Researcher: A tyrosine sits in a loop between two histidines on our target, a DUF4258 domain-containing protein from Brevibacterium.

The target sequence is MQLNITKHARDRFVDRGVTDEDVENAMLHYHTTYPTPKPSVCFEGPGLNGDTLRIWCPPDEAGPEEFTIKSVAWKGVD

The starting nanobody, numbered sequentially rather than by an antibody scheme, is QVQLVETGGGLVQAGGSLRLSCAASGRTLRNYDMAWFRQAPGTEREFVALINVFGGTNYADSVKGRFVISRDNDKNMAYLQMNSLKSEDTAIYYCGAHYPGGPFTGGKPESYDYWGQGTQVTVSS

Modeller: That is target Y30, between H29 and H31. Every structure and outcome here is a computed prediction, not a laboratory measurement. Each mutant is compared with the template, the best nanobody so far, which initially has no reliable pose and so no contacts to assign.

Researcher: Is R30V/G56S/T57D/P103D, spanning all three CDRs, predicted to bind more strongly?

Modeller: No, more weakly. Its placement remains uncertain, and no single mutation can be blamed.

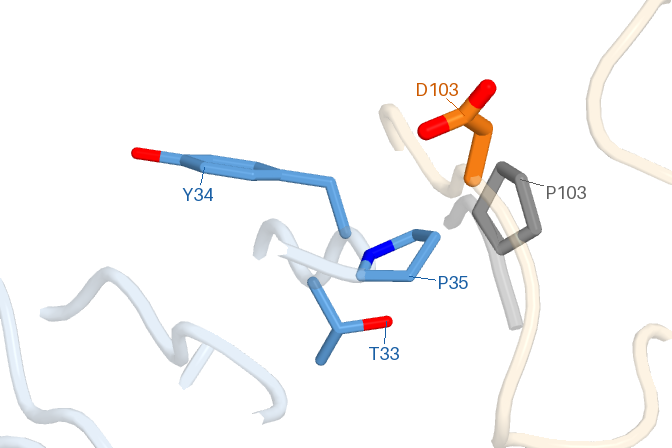
P103D near target T33, Y34 and P35, with the old side chain gray, the new one orange and target residues blue. These views use one predicted model apiece and draw its polar contacts as dashes; only those that persist from model to model count as bonds in the text.

Researcher: Does G56N, in CDR2, leave affinity intact?

Modeller: No, predicted affinity drops. Asparagine restricts the backbone more than glycine, but no dependable pose links that to the result.

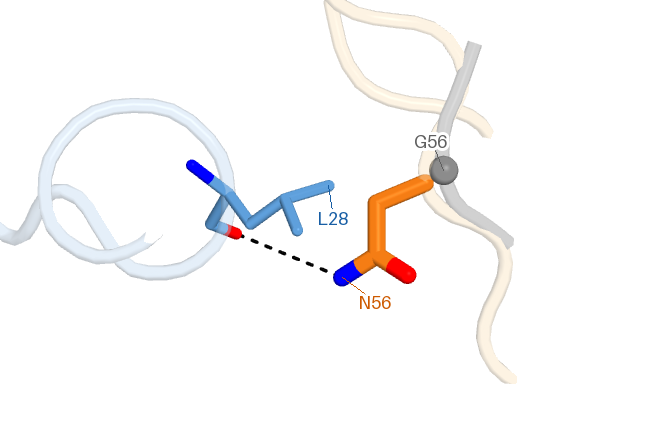
G56N near target L28.

Researcher: Does T105D, adding a negative charge to CDR3, impair binding?

Modeller: Yes, modelled binding is impaired, with no trustworthy contacts to explain it.

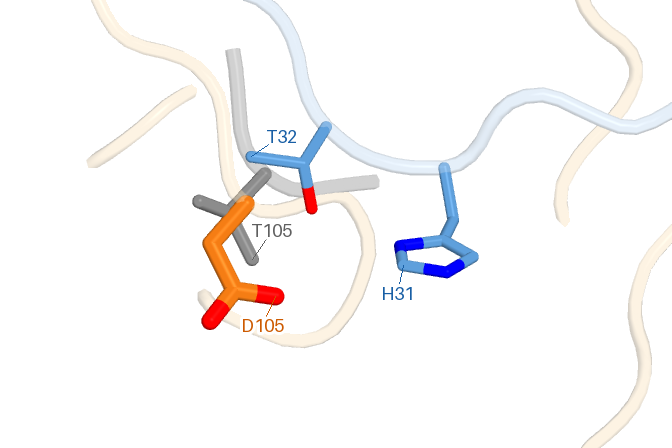
T105D near target H31 and T32.

Researcher: Which way does binding move when R30Q removes a CDR1 charge?

Modeller: Neither way, in the prediction. The pose stays unresolved, and the template stands.

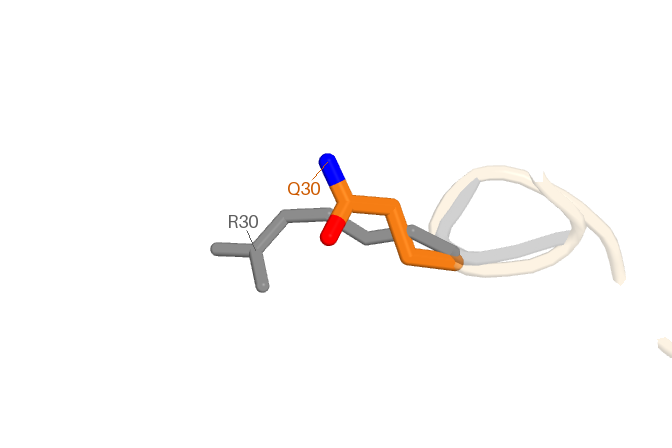
R30Q, with no target residue close enough to draw.

Researcher: Is N58Y, placing an aromatic ring in CDR2, favourable?

Modeller: No, it is predicted to be unfavourable, again without a settled pose to interpret.

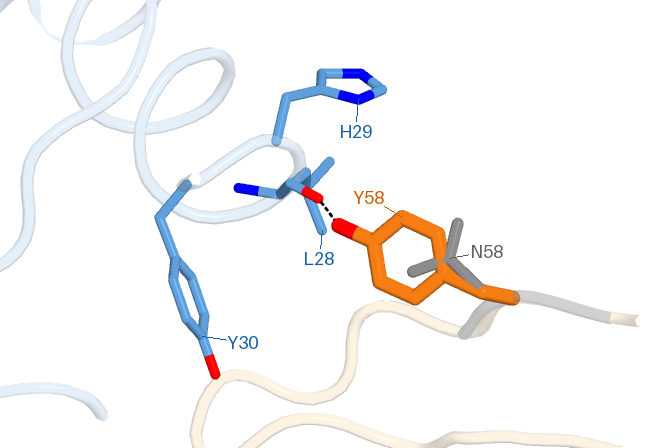
N58Y near target L28, H29 and Y30.

Researcher: Is G106E, replacing a CDR3 glycine, expected to bind more strongly?

Modeller: Yes, and it becomes the template. A defined pose emerges, with E106 lying against target H31 and their backbones hydrogen bonded. Glutamate probably offers both a packing surface and a less floppy loop beside this target strand.

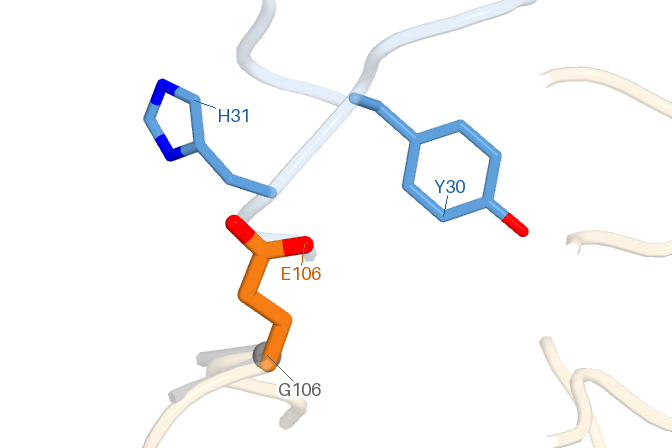
G106E near target Y30 and H31.

Researcher: In CDR3, F104 rests on target Y30, H31 and T33, sharing a backbone hydrogen bond with T33. Does F104L preserve affinity?

Modeller: Yes, predicted affinity is intact, though the template keeps phenylalanine. Leucine loses H31, retains the other contacts and adds a backbone hydrogen bond to T33. The ring seems dispensable.

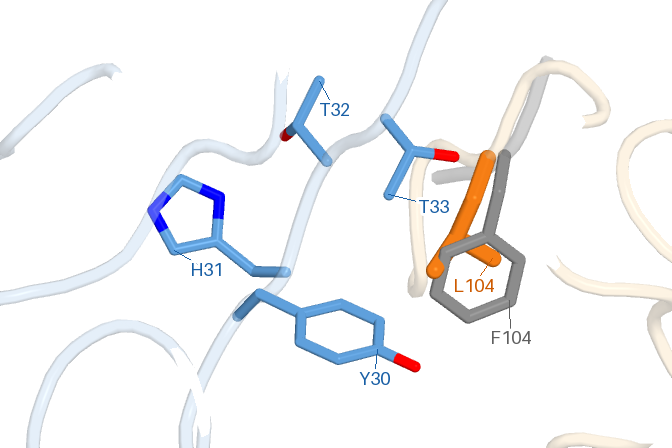
F104L near target Y30, H31, T32 and T33.

Researcher: Y99 grazes target A62, G102's backbone bonds to T33, and F104 and E106 lie along the same target strand. Does Y99L/G102P/F104L/E106L impair binding?

Modeller: Yes, computed binding suffers, and the pose shifts. L99 and P102 make no lasting contact, L104 only brushes target H31, and L106 moves onto Y30. Binder V53 gains target Y30 and F43, but F54 leaves M1 and P64, and R30 loses its salt bridge to E65. Losing the backbone bonds along the strand may be the cost, though no mutation is isolated.

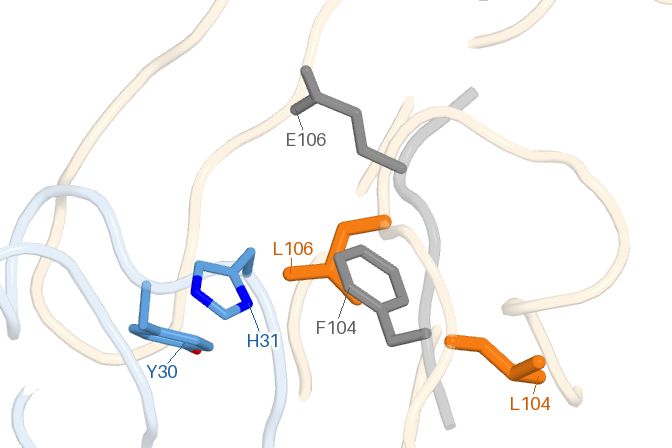
F104L and E106L near target Y30 and H31.

Researcher: F54, in CDR2, nestles among target M1, M27, Y30, P64 and F67. Which way does F54I move binding?

Modeller: Sharply downward in the prediction, and the pose is no longer reliable. Isoleucine is hydrophobic too, but its smaller, branched shape probably cannot span this patch as a flat ring does.

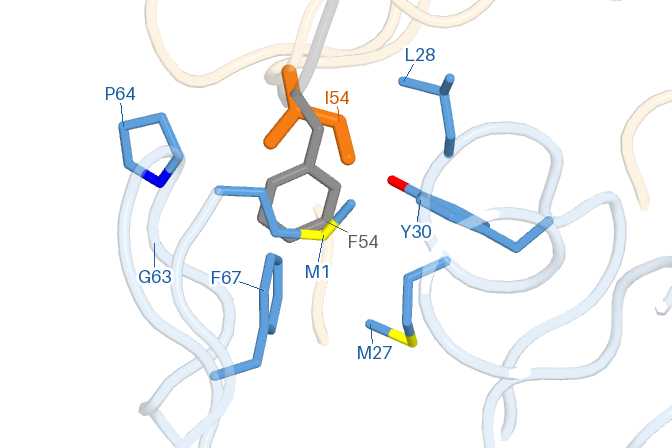
F54I near target M1, M27, Y30, P64 and F67.

Researcher: G56 skims target L28, T105 skims H31 and T32, and F104 and E106 hold the strand. Is G56M/F104L/T105H/E106T favourable?

Modeller: No, it is predicted to be strongly unfavourable, with no credible pose. F104L is tolerated alone, so suspicion falls on the other mutations or their combination.

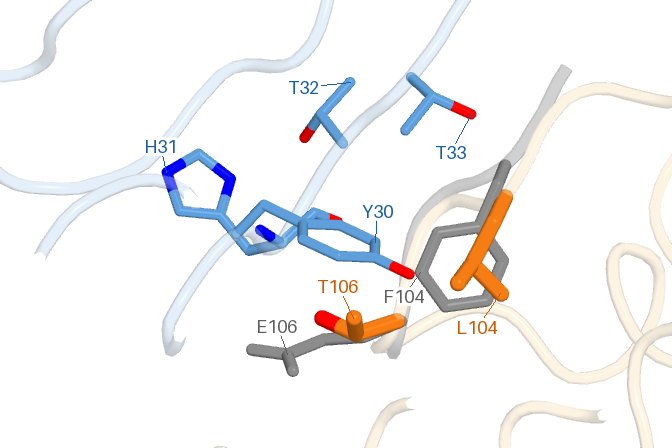
F104L and E106T near target Y30, H31, T32 and T33.

Researcher: E106 contacts target H31 through packing and a backbone bond. Is E106A predicted to bind more strongly?

Modeller: No, far more weakly, and the defined pose disappears. Alanine could make the same backbone bond, so glutamate's side chain apparently matters, whether through reach or charge.

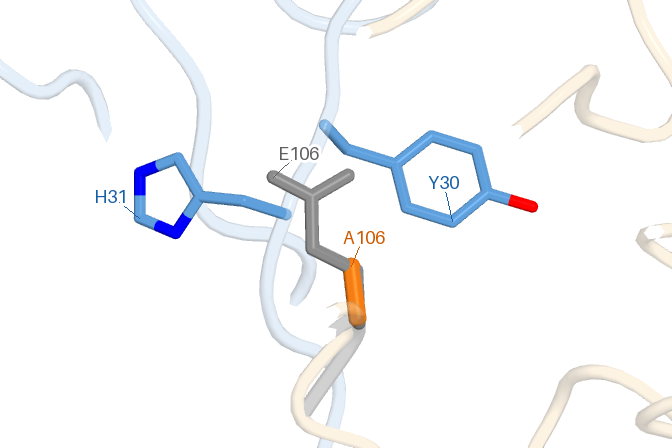
E106A near target Y30 and H31.

Researcher: N31, in CDR1, just reaches target P64. Does N31F leave affinity intact?

Modeller: No, modelled affinity falls. F31 meets target G63 and binder P100 gains F43, but binder T57 and N58 lose their hydrogen bonds to H29. The bulky ring may nudge CDR2 out of position.

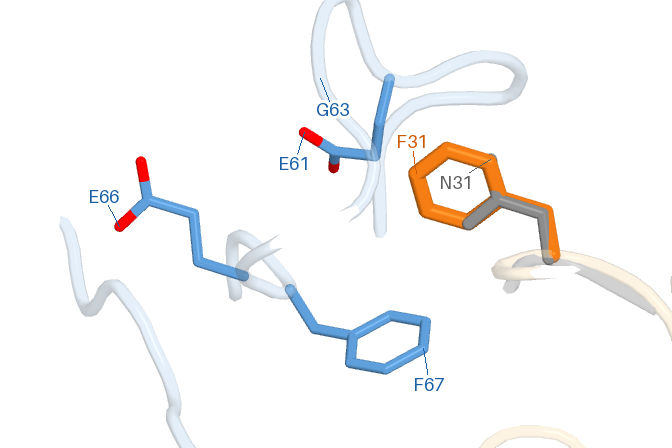
N31F near target E61, G63, E66 and F67.

Researcher: N58 lies against target H29, hydrogen bonding to it and to the backbone of H29 and Y30. Does N58R impair binding?

Modeller: Yes, in the prediction. Arginine finds no stable contact, and binder T57 loses its bond to H29. A short amide seems to fit here, consistent with the larger tyrosine also faring worse.

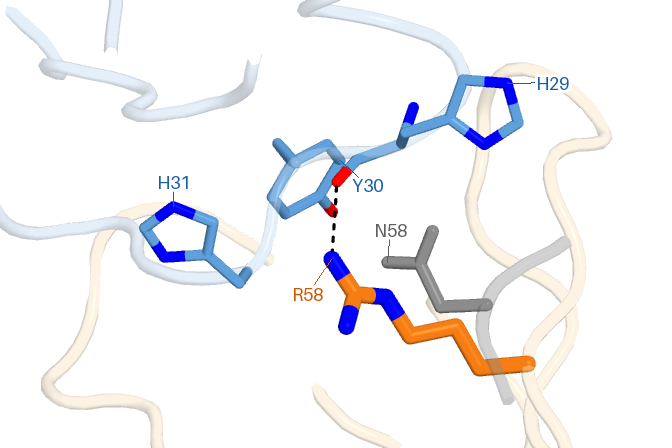
N58R near target H29, Y30 and H31.

Researcher: D33, in CDR1, hydrogen bonds to target Y30. Which direction does D33E take binding?

Modeller: Downward, as computed. The bond to Y30 survives, but binder T57 and N58 lose theirs to H29. Accommodating a longer acid may displace CDR2.

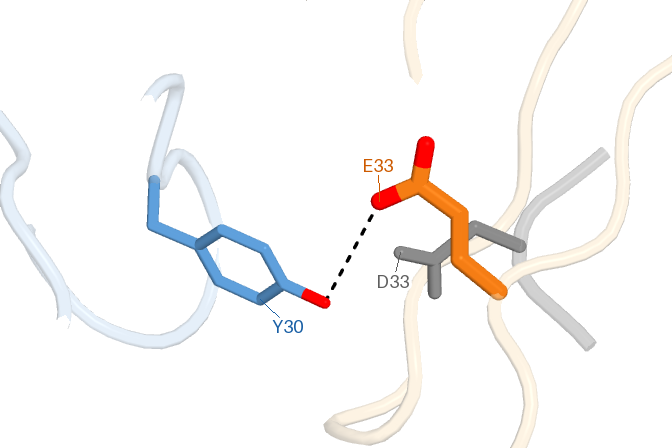
D33E near target Y30.

Researcher: G56 brushes target L28, T57's backbone bonds to H29, P100 grazes Y30 and A62, and P103 rests on P35. Is G56F/T57H/P100Y/P103L favourable?

Modeller: No, the prediction is unfavourable. F56 settles against target L28, but the other new residues have no persistent contacts, and binder N58 lets go of H29. The added packing apparently cannot repay those losses.

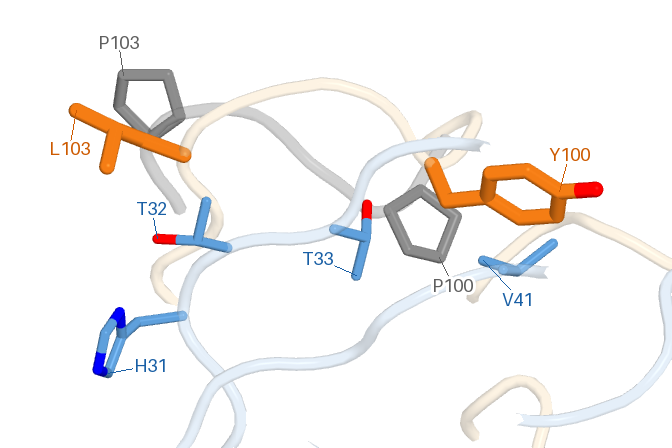
P100Y and P103L near target H31, T32, T33 and V41.

Researcher: Is P103I alone, replacing the proline against target P35, expected to bind more strongly?

Modeller: No, it appears comparable, so proline stays. Isoleucine lightly touches target T33, Y34 and P35, and binder R30 loses its salt bridge to E65. Neither original contact seems essential.

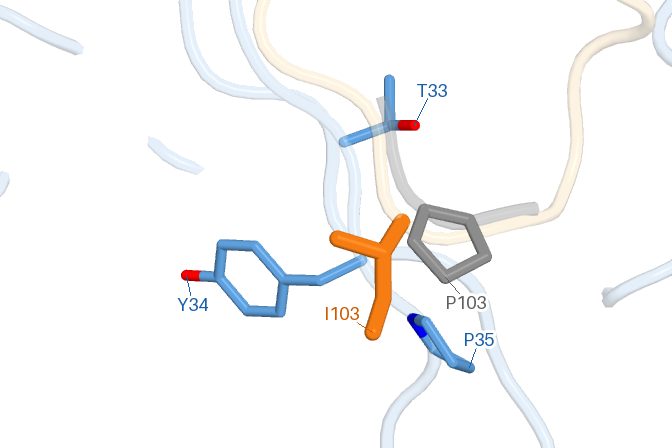
P103I near target T33, Y34 and P35.

Researcher: R30 pairs with target E65, T57 bonds to H29, P100 grazes Y30 and A62, and F104 covers Y30, H31 and T33. Does R30S/T57S/P100I/F104L preserve affinity?

Modeller: Predicted affinity actually increases, and all four enter the template. S30 gives up the salt bridge and skims target P64, S57 keeps the H29 bond, and L104 holds Y30 and T33. I100 now packs against target F43, a plausible hydrophobic gain, although this mutant cannot apportion credit.

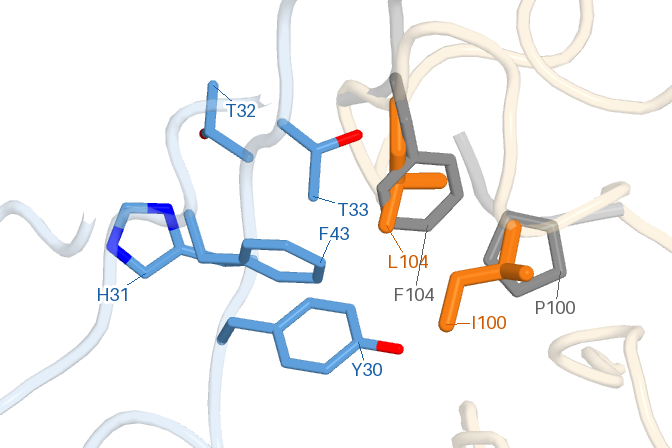
F104L and P100I near target Y30, H31, T32, T33 and F43.

Researcher: D33 now both hydrogen bonds to target Y30 and leans against it. Does D33M impair binding?

Modeller: No, it improves modelled binding and joins the template. Methionine keeps the packing without the hydrogen bond. Binder N31 settles onto target P64, while L104 loses its packing against T33. Since glutamate fared worse, the tyrosine probably prefers a flexible nonpolar neighbour to an acid, which is costly to shield from water.

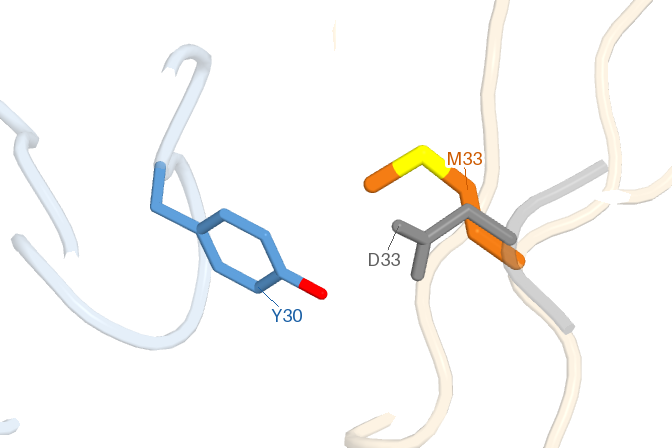
D33M near target Y30.

Researcher: S57 bonds through its backbone to target H29. Which way does S57T, restoring the original residue, move binding?

Modeller: Steeply downward in the prediction. Threonine only brushes target L28 and H29, and binder N58 loses its bond to the Y30 backbone. Threonine made the H29 bond in an earlier template, so its extra methyl may be awkward only alongside the later mutations.

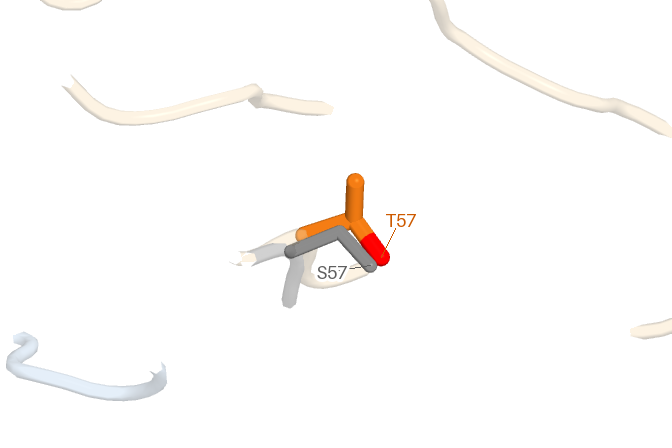
S57T, with no target residue close enough to draw.

Researcher: Which design is best overall?

Modeller: The one carrying R30S/D33M/T57S/P100I/F104L/G106E, predicted to bind far better than the start, with a confidently modelled interface.

Its sequence is QVQLVETGGGLVQAGGSLRLSCAASGRTLSNYMMAWFRQAPGTEREFVALINVFGGSNYADSVKGRFVISRDNDKNMAYLQMNSLKSEDTAIYYCGAHYIGGPLTEGKPESYDYWGQGTQVTVSS

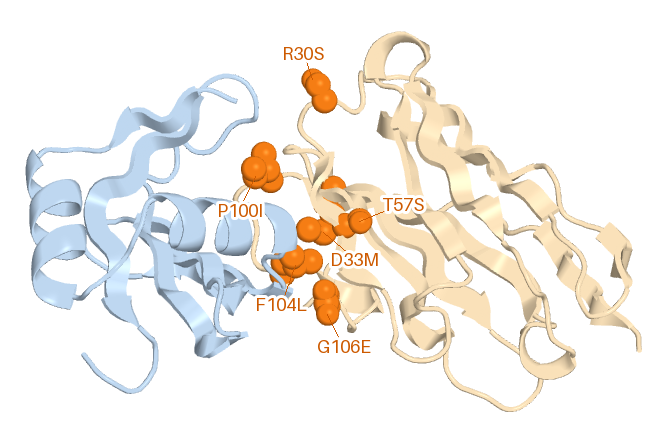
The whole final complex, target pale blue and binder pale orange, with side chains that differ from the start as orange spheres.

Researcher: What does this target want from a binder?

Modeller: The predictions favour surrounding target Y30 with nonpolar side chains: methionine at binder 33, leucine or phenylalanine at 104, and an aromatic ring at 54 that also reaches target M27 and F67. Isoleucine at binder 100 covers target F43, A62 and G63, though its contribution is never isolated.

They also favour compact polar residues in CDR2, with N52 bonding to the backbone of target M27 and L28, and S57 and N58 holding H29. In CDR3, the backbones of G102, L104 and E106 bond to target T33 and H31, with glutamate preferred at 106.

They argue against shrinking binder 54 or 106, an acid at 33, bulk at 31 or 58, and threonine at 57 in the final setting. Above all, avoid buying new packing at the expense of the hydrogen bonds to target H29.